# Antibody Fv design against a viral C-type lysozyme inhibitor domain-containing protein

Target sequence: MKYLLIIATLFSTQAMATDMVCSADGFQTVFKVDGNTLIDTNEHVVAEEISTGKFMAQDQFGEVVYTIHGNKIVMQFSGVIKEYNCK

Starting Fv: VH: DVQLVESGGGLVQPGGSRKLSCAASGFTFSDYAMHWVRQAPEMGLEWVAYISQSGLQIYYGDTVKGRFTISRDNPKNTLFLQMTSLRSEDTAMYYCARMRIGFFRDSSSGDYWGQGTSVTVSS VL: NIMLTQSPSSLAVSAGERVTMSCKSTQSLLGGRRSRIYLAWYQQKPGQSPKLLIYWASTRASGVPDRFTGSGSGTDFTLTINSVQPEDLAVYYCHQSVKGLTFGGGTKLEIK

Co-folded model of the target and the binder:
């Protein structure tokens, strides 16, 4: 289907999607960052961008906020801060 | 087959401590968030604690906050509940439950439960 | 905190009858950006641990018979058993996961 292939090609946008391999407290995960969305693939968290480089997930326990600082991702929840170091 | 087996219950005096264990088998334990739920005799269900897959995110019910500690040992496929400062109202059957996998942290339905272990807090 | 009120507290019916039971929450259970309804139903047979019947208000868990139907939105939810079987003798709990994790007080179903 030429039309479907063209649509798929047109939706292949600039490199807004990145995989960041990160570690915190001995736990390793991959964050998939796609411009508007950050996904923690091992914790199954999906967060939406609320400002540049800052992503928020709202769940039953409150807010979890992820902030990207270069090769680091800072996770904040319930007054706790965890820092991932990413490759 | 998915299996969850709680242990460590029993009689304890008020103010005492007790550590419960939940042994998991039949699935990749580290892929699942886990929680503890309790049921007092002749009563309904009460959520006690939640722990994420990595153990990095932990939440407690208001009635146990500050007295109970949830933890997990992923290499050993074991979930724990350390209880301290026990009160008579903590008397209950304690279940461990596996959370459904989902792409949202708010996936919160326990799809498999253990048989429970009974804790009785009595003078 | 979100409270769940189940009604009736108990009921008894004959096998083959249609049963409905209610769960009402103090706040909307429509949550998240995906607009899911975070209401589940559990069945607890005598002497057994709870078993998940329904999640997201109306999605049957694996292996749950078609006679079990969940419905509702917002703050008002219903579990329906279209043709009750003798093995459906149990207490049924609703459960919310929008803010904290809260169970209703349960509805006990007896078979005459």
């Amino acid at each position: 289907m030429k039309y479907l292939l063209i649509i798929a090609t047109l939706f292949s946008t600039q490199a807004m999607a990145t995989d960041m391999v990160c570690s915190a407290d001995g736990f390793q995960t991959v964050f998939k960052v796609d411009g508007n969305t950050l996904i923690d693939t091992n914790e199954h968290v999906v967060a939406e961008e609320i400002s540049t480089g800052k992503f928020m997930a709202q769940d039953q326990f409150g807010e979890v906020v992820y902030t990207i600082h270069g090769n680091k991702i800072v996770m904040q929840f319930s007054g706790v801060i965890k820092e991932y170091n990413c490759k | 087959d998915v299996q969850l087996v709680e242990s460590g219950g029993g009689l304890v005096q008020p103010g005492g401590s007790r550590k419960l264990s939940c042994a998991a088998s039949g699935f990749t334990f580290s892929d699942y968030a886990m929680h503890w739920v309790r049921q007092a005799p002749e009563m309904g269900l009460e959520w006690v604690a939640y722990i994420s897959q990595s153990g990095l995110q932990i939440y407690y019910g208001d009635t146990v906050k500050g007295r109970f500690t949830i933890s997990r040992d992923n290499p050993k496929n074991t979930l724990f509940l350390q209880m301290t400062s026990l009160r008579s109202e903590d008397t209950a059957m304690y279940y461990c439950a596996r959370m459904r996998i989902g792409f949202f942290r708010d996936s919160s339905s326990g799809d498999y439960w253990g048989q429970g272990t009974s804790v009785t807090v009595s003078s | 905190n979100i409270m769940l009120t189940q009604s009736p507290s108990s009921l008894a019916v004959s096998a083959g009858e249609r049963v409905t039971m209610s769960c009402k929450s103090t706040q909307s259970l429509l949550g998240g950006r995906r607009s899911r309804i975070y209401l589940a139903w559990y069945q607890q047979k005598p002497g057994q641990s709870p078993k998940l019947l329904i999640y997201w208000a109306s999605t049957r868990a694996s292996g749950v018979p078609d006679r079990f139907t969940g419905s509702g939105s917002g703050t008002d939810f219903t579990l329906t058993i279209n043709s009750v079987q003798p093995e459906d003798l149990a207490v049924y709990y609703c459960h919310q996961s929008v803010k904290g994790l809260t169970f209703g007080g349960g509805t006990k179903l007896e078979i005459k």

The site spans several strands of the target and their adjoining loops. It offers hydrophobic side chains (Phe27, Val45, Val46, Phe61, Val64, Met75, Phe77) interspersed with acidic ones (Glu43, Glu48, Asp59).

Binder residues are marked HC or LC for heavy or light chain, and unmarked residues belong to the target. Numbering is sequential along each chain and follows no antibody scheme. Each round is compared with the parent, the best design so far. All structures and outcomes here are computed, not measured.

## The Phe61 and Glu43 loops

Round 1, HC S107E + LC G100Y, ranks better than the starting design and becomes the parent. LC Tyr100 keeps the glycine's backbone hydrogen bond with Gln60 and adds a ring against Phe61. HC Glu107, like the serine before it, has no lasting contact. Nearby interactions rearrange, with HC Gln57 gaining a hydrogen bond to Glu43 and HC Gln53 losing one to His44. Covering Phe61 is a plausible source of the gain, though neither substitution is tested alone.

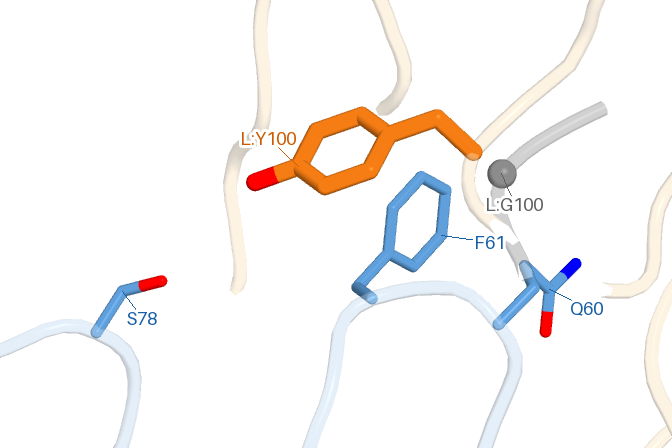
LC G100Y beside Gln60, Phe61 and Ser78, with the old side chain gray, the new one orange and target residues blue. Each close-up shows one of several predicted models, with close polar atoms joined by dashes; the text follows the consensus of the predictions, so the two can differ.

In round 2, HC S54Y + HC Y59I ranks far worse. In the parent, HC Ser54 rests against Phe27 and hydrogen-bonds to Glu43, while HC Tyr59 lies against Phe61 and Phe77. The variant cannot be placed reliably, so crowding at the serine's position is only a conjecture.

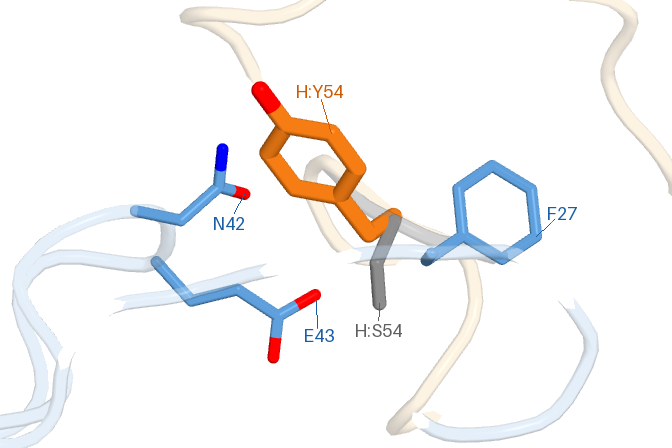
HC S54Y, overlaid on the parent's pose, with Phe27, Asn42 and Glu43.

Round 3 tries HC F103Q + LC L101G, which is predicted to be severely damaging. HC Gln103 stays against Asp59 and gains a backbone hydrogen bond to Gln60, but gives up the phenylalanine's contact with Gln58. Removing the LC Leu101 side chain takes a partner away from Phe61. Either loss of packing could be responsible.

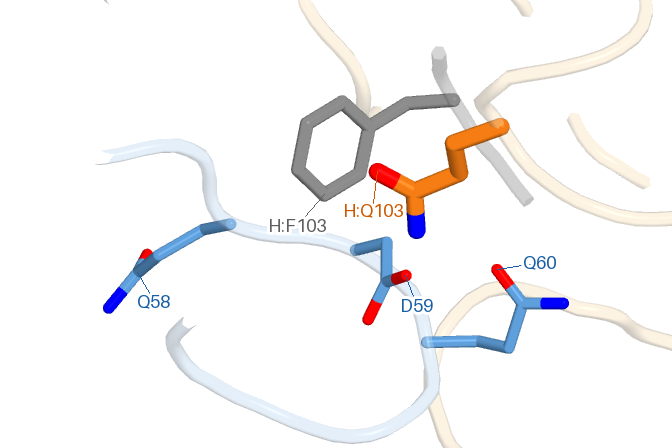
HC F103Q next to Gln58, Asp59 and Gln60.

## CDR-H2 and the surface around Phe27

HC S54Q + HC I101V ranks much lower in round 4. HC Gln54 reaches Asn42 and keeps both the Phe27 contact and the backbone hydrogen bond to Glu43, but the serine's other bond to Glu43 disappears. HC Gln57 also loses its Glu43 bond and Met75 contact. HC Ile101 only grazes Gln60 and the valine makes no stable contact, which points tentatively to the disturbed Glu43 network.

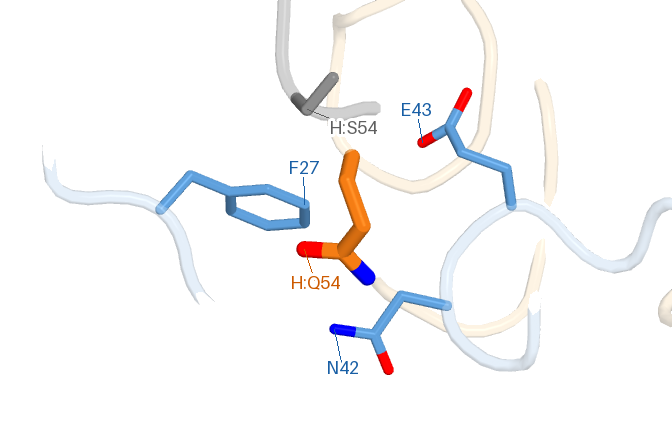
HC S54Q with Phe27, Asn42 and Glu43.

Round 5 pairs HC L56V + LC Y100V and ranks far below the parent. HC Leu56 normally spans Asp25, Met75 and Tyr84, and LC Tyr100 covers Phe61. Short, beta-branched valines may fail to reach these surfaces, but the modelled complex is too uncertain to confirm it.

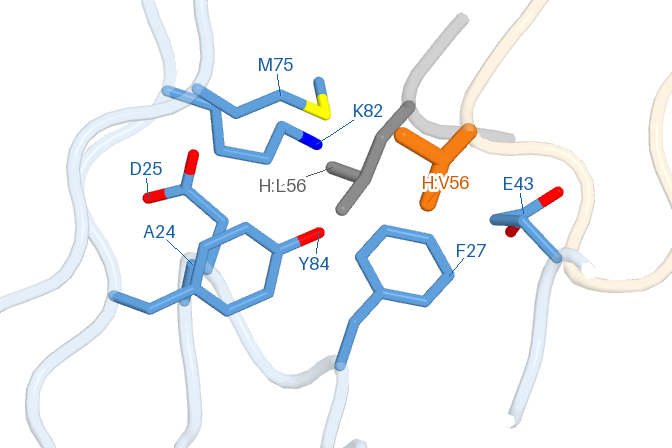
HC L56V among target residues including Asp25, Met75, Lys82 and Tyr84.

For round 6, HC L56S + HC F103L is predicted to be strongly damaging. HC Ser56 touches Phe27 in place of the leucine's partners Asp25, Met75 and Tyr84. HC Leu103 leaves Gln58 and only brushes Asp59. The binder shifts, and HC Gln57 loses its Glu43 bond. Both smaller side chains probably leave less surface buried.

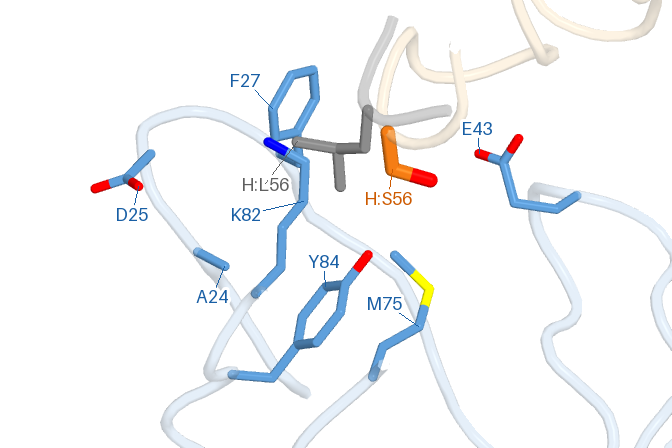
HC L56S with neighbours including Asp25, Phe27, Met75 and Tyr84.

With HC S54P + LC R33H, round 7 ranks far worse. HC Pro54 sits against Asn42 and Glu43 but has neither a hydroxyl nor a backbone NH, and the serine's hydrogen bonds vanish. LC His33 loses the arginine's salt bridge to Glu48 and its contact with Val46. The binder moves, plausibly because polar anchors are lost in both places.

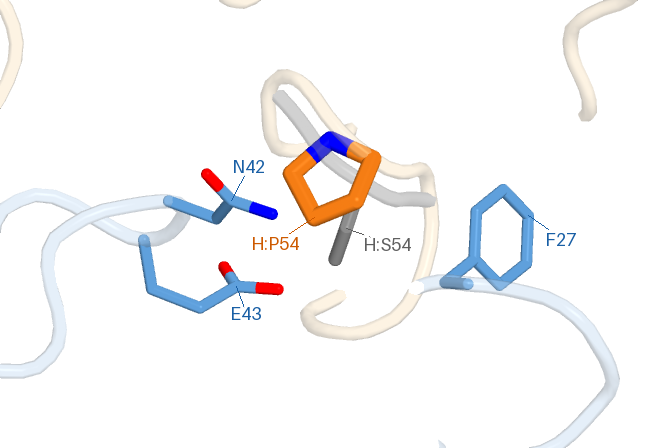
HC S54P near Phe27, Asn42 and Glu43.

## The Glu43–Asp59 region and its surroundings

Round 8 introduces HC Q57R + HC F104G, ranks higher and is carried forward. HC Arg57 replaces a hydrogen bond to Glu43 with salt bridges to Glu43 and Asp59, and adds Val64 to its contacts with Met75 and Phe77. Its long aliphatic stem and charged tip suit this mixed surface. HC Gly104 surrenders packing against Val45, Gln58 and Asp59, so the arginine is the likelier contributor.

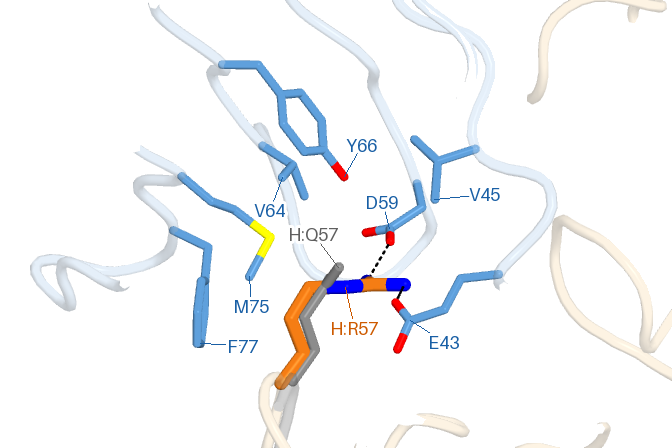
HC Q57R amid target residues including Glu43, Asp59, Val64, Met75 and Phe77.

In round 9, HC S30D + LC V98A is predicted to be tolerated, ranking about level with the parent, which stays. Before and after, these positions merely skim Asn42 and Gln60 respectively, consistent with a peripheral role.

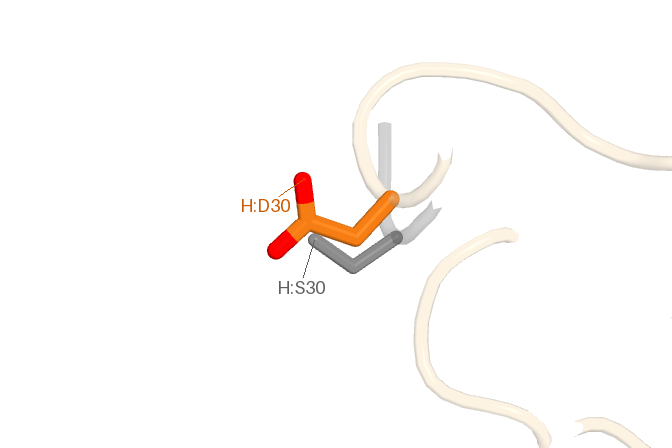
HC S30D, with no target residue near enough to draw.

HC R57F + HC F103L leaves the ranking essentially unchanged in round 10 and is not kept. HC Phe57 loses the salt bridges but lies against Glu43, Val64, Met75 and Phe77, while HC Leu56 moves from Asp25 and Tyr84 to Phe27 and Glu43. HC Leu103 retains contact with Gln58, Asp59 and Gln60 and adds a backbone hydrogen bond to Gln60. These interactions may offset the lost charge pairing. The tolerance of HC Leu103 here also casts suspicion on HC L56S in round 6.

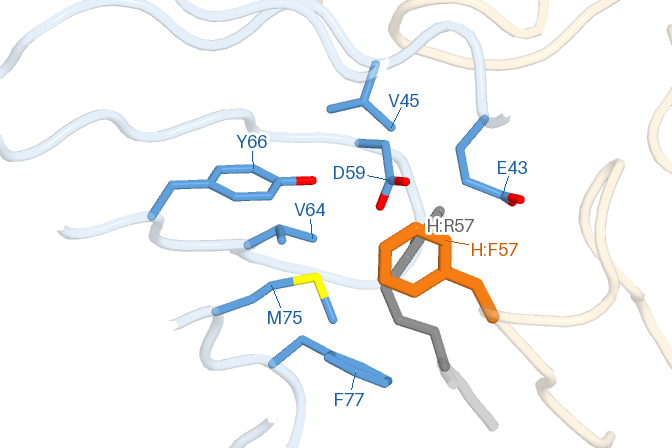
HC R57F facing Glu43, Asp59, Val64, Met75 and Phe77.

Round 11, HC Y59G + LC Y100S, ranks much worse. HC Gly59 no longer reaches Phe61 or Phe77. LC Ser100 keeps the backbone bond with Gln60 but loses Phe61. Stripping both rings from this hydrophobic patch is the probable cause.

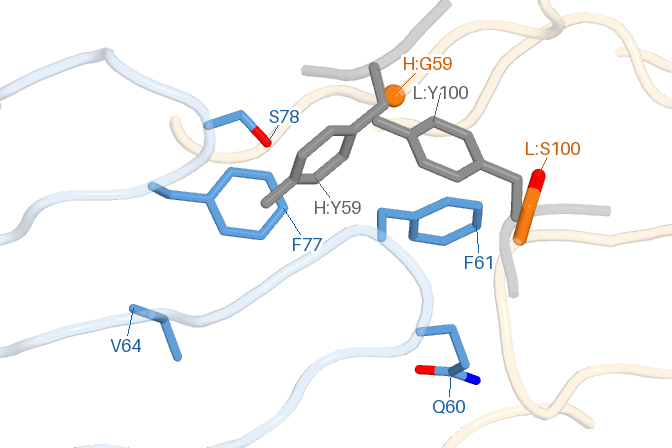
LC Y100S + HC Y59G around Gln60, Phe61, Val64, Phe77 and Ser78.

In round 12, HC D31E + HC R57Y ranks lower. HC Glu31 gains a hydrogen bond to His44, where the aspartate only skims Asn42. HC Tyr57 keeps the hydrophobic contacts and bonds to Tyr66 but forfeits the salt bridges. The binder shifts, and HC Leu56 again leaves Asp25 and Tyr84. Since phenylalanine is tolerated here, lost charge alone is an unlikely explanation; accommodating the hydroxyl or HC Glu31 may carry a cost.

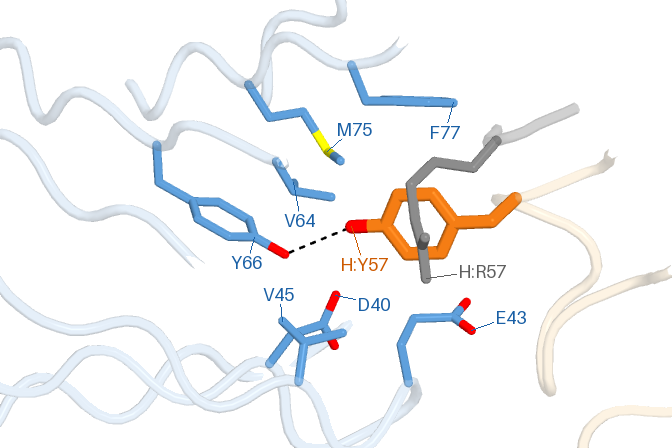
HC R57Y with neighbours including Glu43, Val64, Tyr66, Met75 and Phe77.

## The CDR3 loops along His44–Val46 and Ala57–Phe61

Round 13 tests HC F103Y + LC Y100F, which ranks about the same and leaves the parent in place. HC Tyr103 still lies along Gln58, Asp59 and Gln60, and LC Phe100 preserves the Gln60 bond and Phe61 contact. A hydroxyl appears to matter little on either ring.

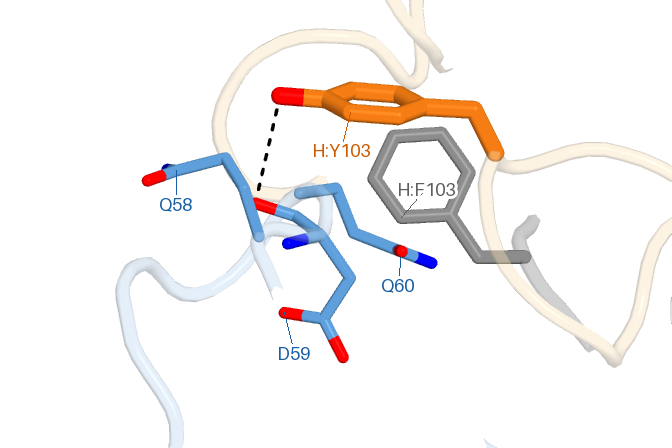
HC F103Y alongside Gln58, Asp59 and Gln60.

HC G104F + LC V98A is predicted to be advantageous in round 14 and becomes the parent. Where glycine has no stable contact, the restored HC Phe104 meets His44, Val45, Val46, Ala57 and Asp59. HC Ile101 also gains a backbone hydrogen bond to Gln60. LC Ala98 still only grazes Gln60 and belongs to the neutral pair of round 9, so the ring probably drives the gain. This suggests that round 8 improves despite removing it.

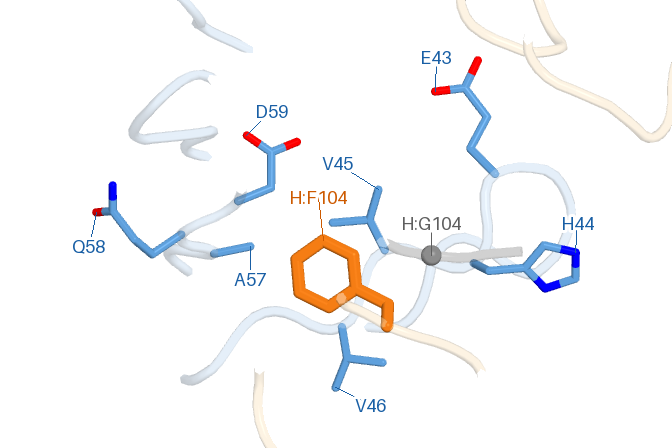
HC G104F with target residues including His44, Val45, Val46, Ala57 and Asp59.

## CDR-H2 from Glu43 to Phe77

In round 15, HC S52F + HC L56P ranks far lower. HC Phe52 trades the serine's hydrogen bond to Glu43 for packing against Glu43 and Phe61. HC Pro56 keeps Met75, Lys82 and Tyr84 but loses Asp25, and HC Phe104 slips off Ala57 and Asp59. Covering a carboxylate without bonding to it could be costly, as could constraining the loop with proline.

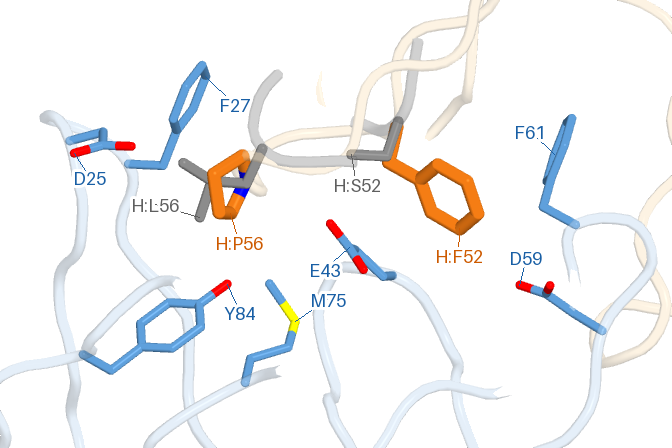
HC L56P + HC S52F near Asp25, Glu43, Phe61, Met75 and Tyr84.

Round 16, HC Y59V + LC K99N, ranks on a par with the parent and is not adopted. HC Val59 still touches Phe61 and Phe77, and LC Asn99, like the lysine, hardly meets Gln60. A smaller hydrophobic residue apparently suffices in place of HC Tyr59, making HC S54Y the stronger suspect in round 2.

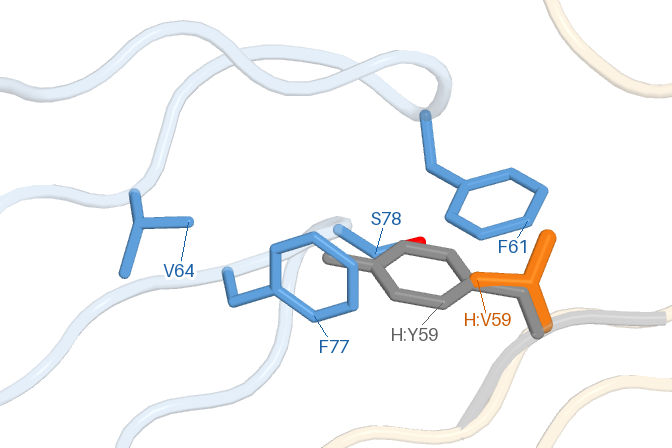
HC Y59V beside Phe61, Val64, Phe77 and Ser78.

## The whole interface

The best design comes from round 14. It carries HC Q57R + HC S107E + LC V98A + LC G100Y, ranks far better than the start and has a confidently predicted interface.

Final Fv: VH: DVQLVESGGGLVQPGGSRKLSCAASGFTFSDYAMHWVRQAPEMGLEWVAYISQSGLRIYYGDTVKGRFTISRDNPKNTLFLQMTSLRSEDTAMYYCARMRIGFFRDESSGDYWGQGTSVTVSS VL: NIMLTQSPSSLAVSAGERVTMSCKSTQSLLGGRRSRIYLAWYQQKPGQSPKLLIYWASTRASGVPDRFTGSGSGTDFTLTINSVQPEDLAVYYCHQSAKYLTFGGGTKLEIK

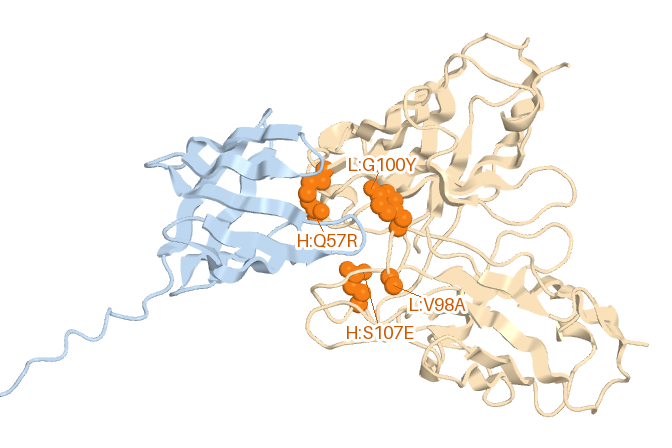
The final complex, with the target pale blue, the binder pale orange and side chains that differ from the start as orange spheres.

The predictions favor a hydrophobic enclosure for Phe61, built from HC Trp47, HC Tyr50, LC Leu101, an aromatic ring at LC 100, and tyrosine or valine at HC 59. Around Glu43, they favor the small hydrogen-bond donors HC Ser52 and HC Ser54. HC Arg57 joins Glu43 and Asp59 while covering Met75 and Phe77, although phenylalanine is comparable alongside HC Leu103. The preferred interface also keeps HC Leu56, a bulky, largely nonpolar residue at HC 103, HC Phe104 against the His44 strand, and LC Arg33 paired with Glu48.

Because substitutions come in pairs, individual preferences remain inferences. On that footing, the predictions argue against bulky replacements for HC Ser52 or HC Ser54, proline in CDR-H2, shortening HC Leu56, and cutting the side chains around Phe61 back to glycine or serine.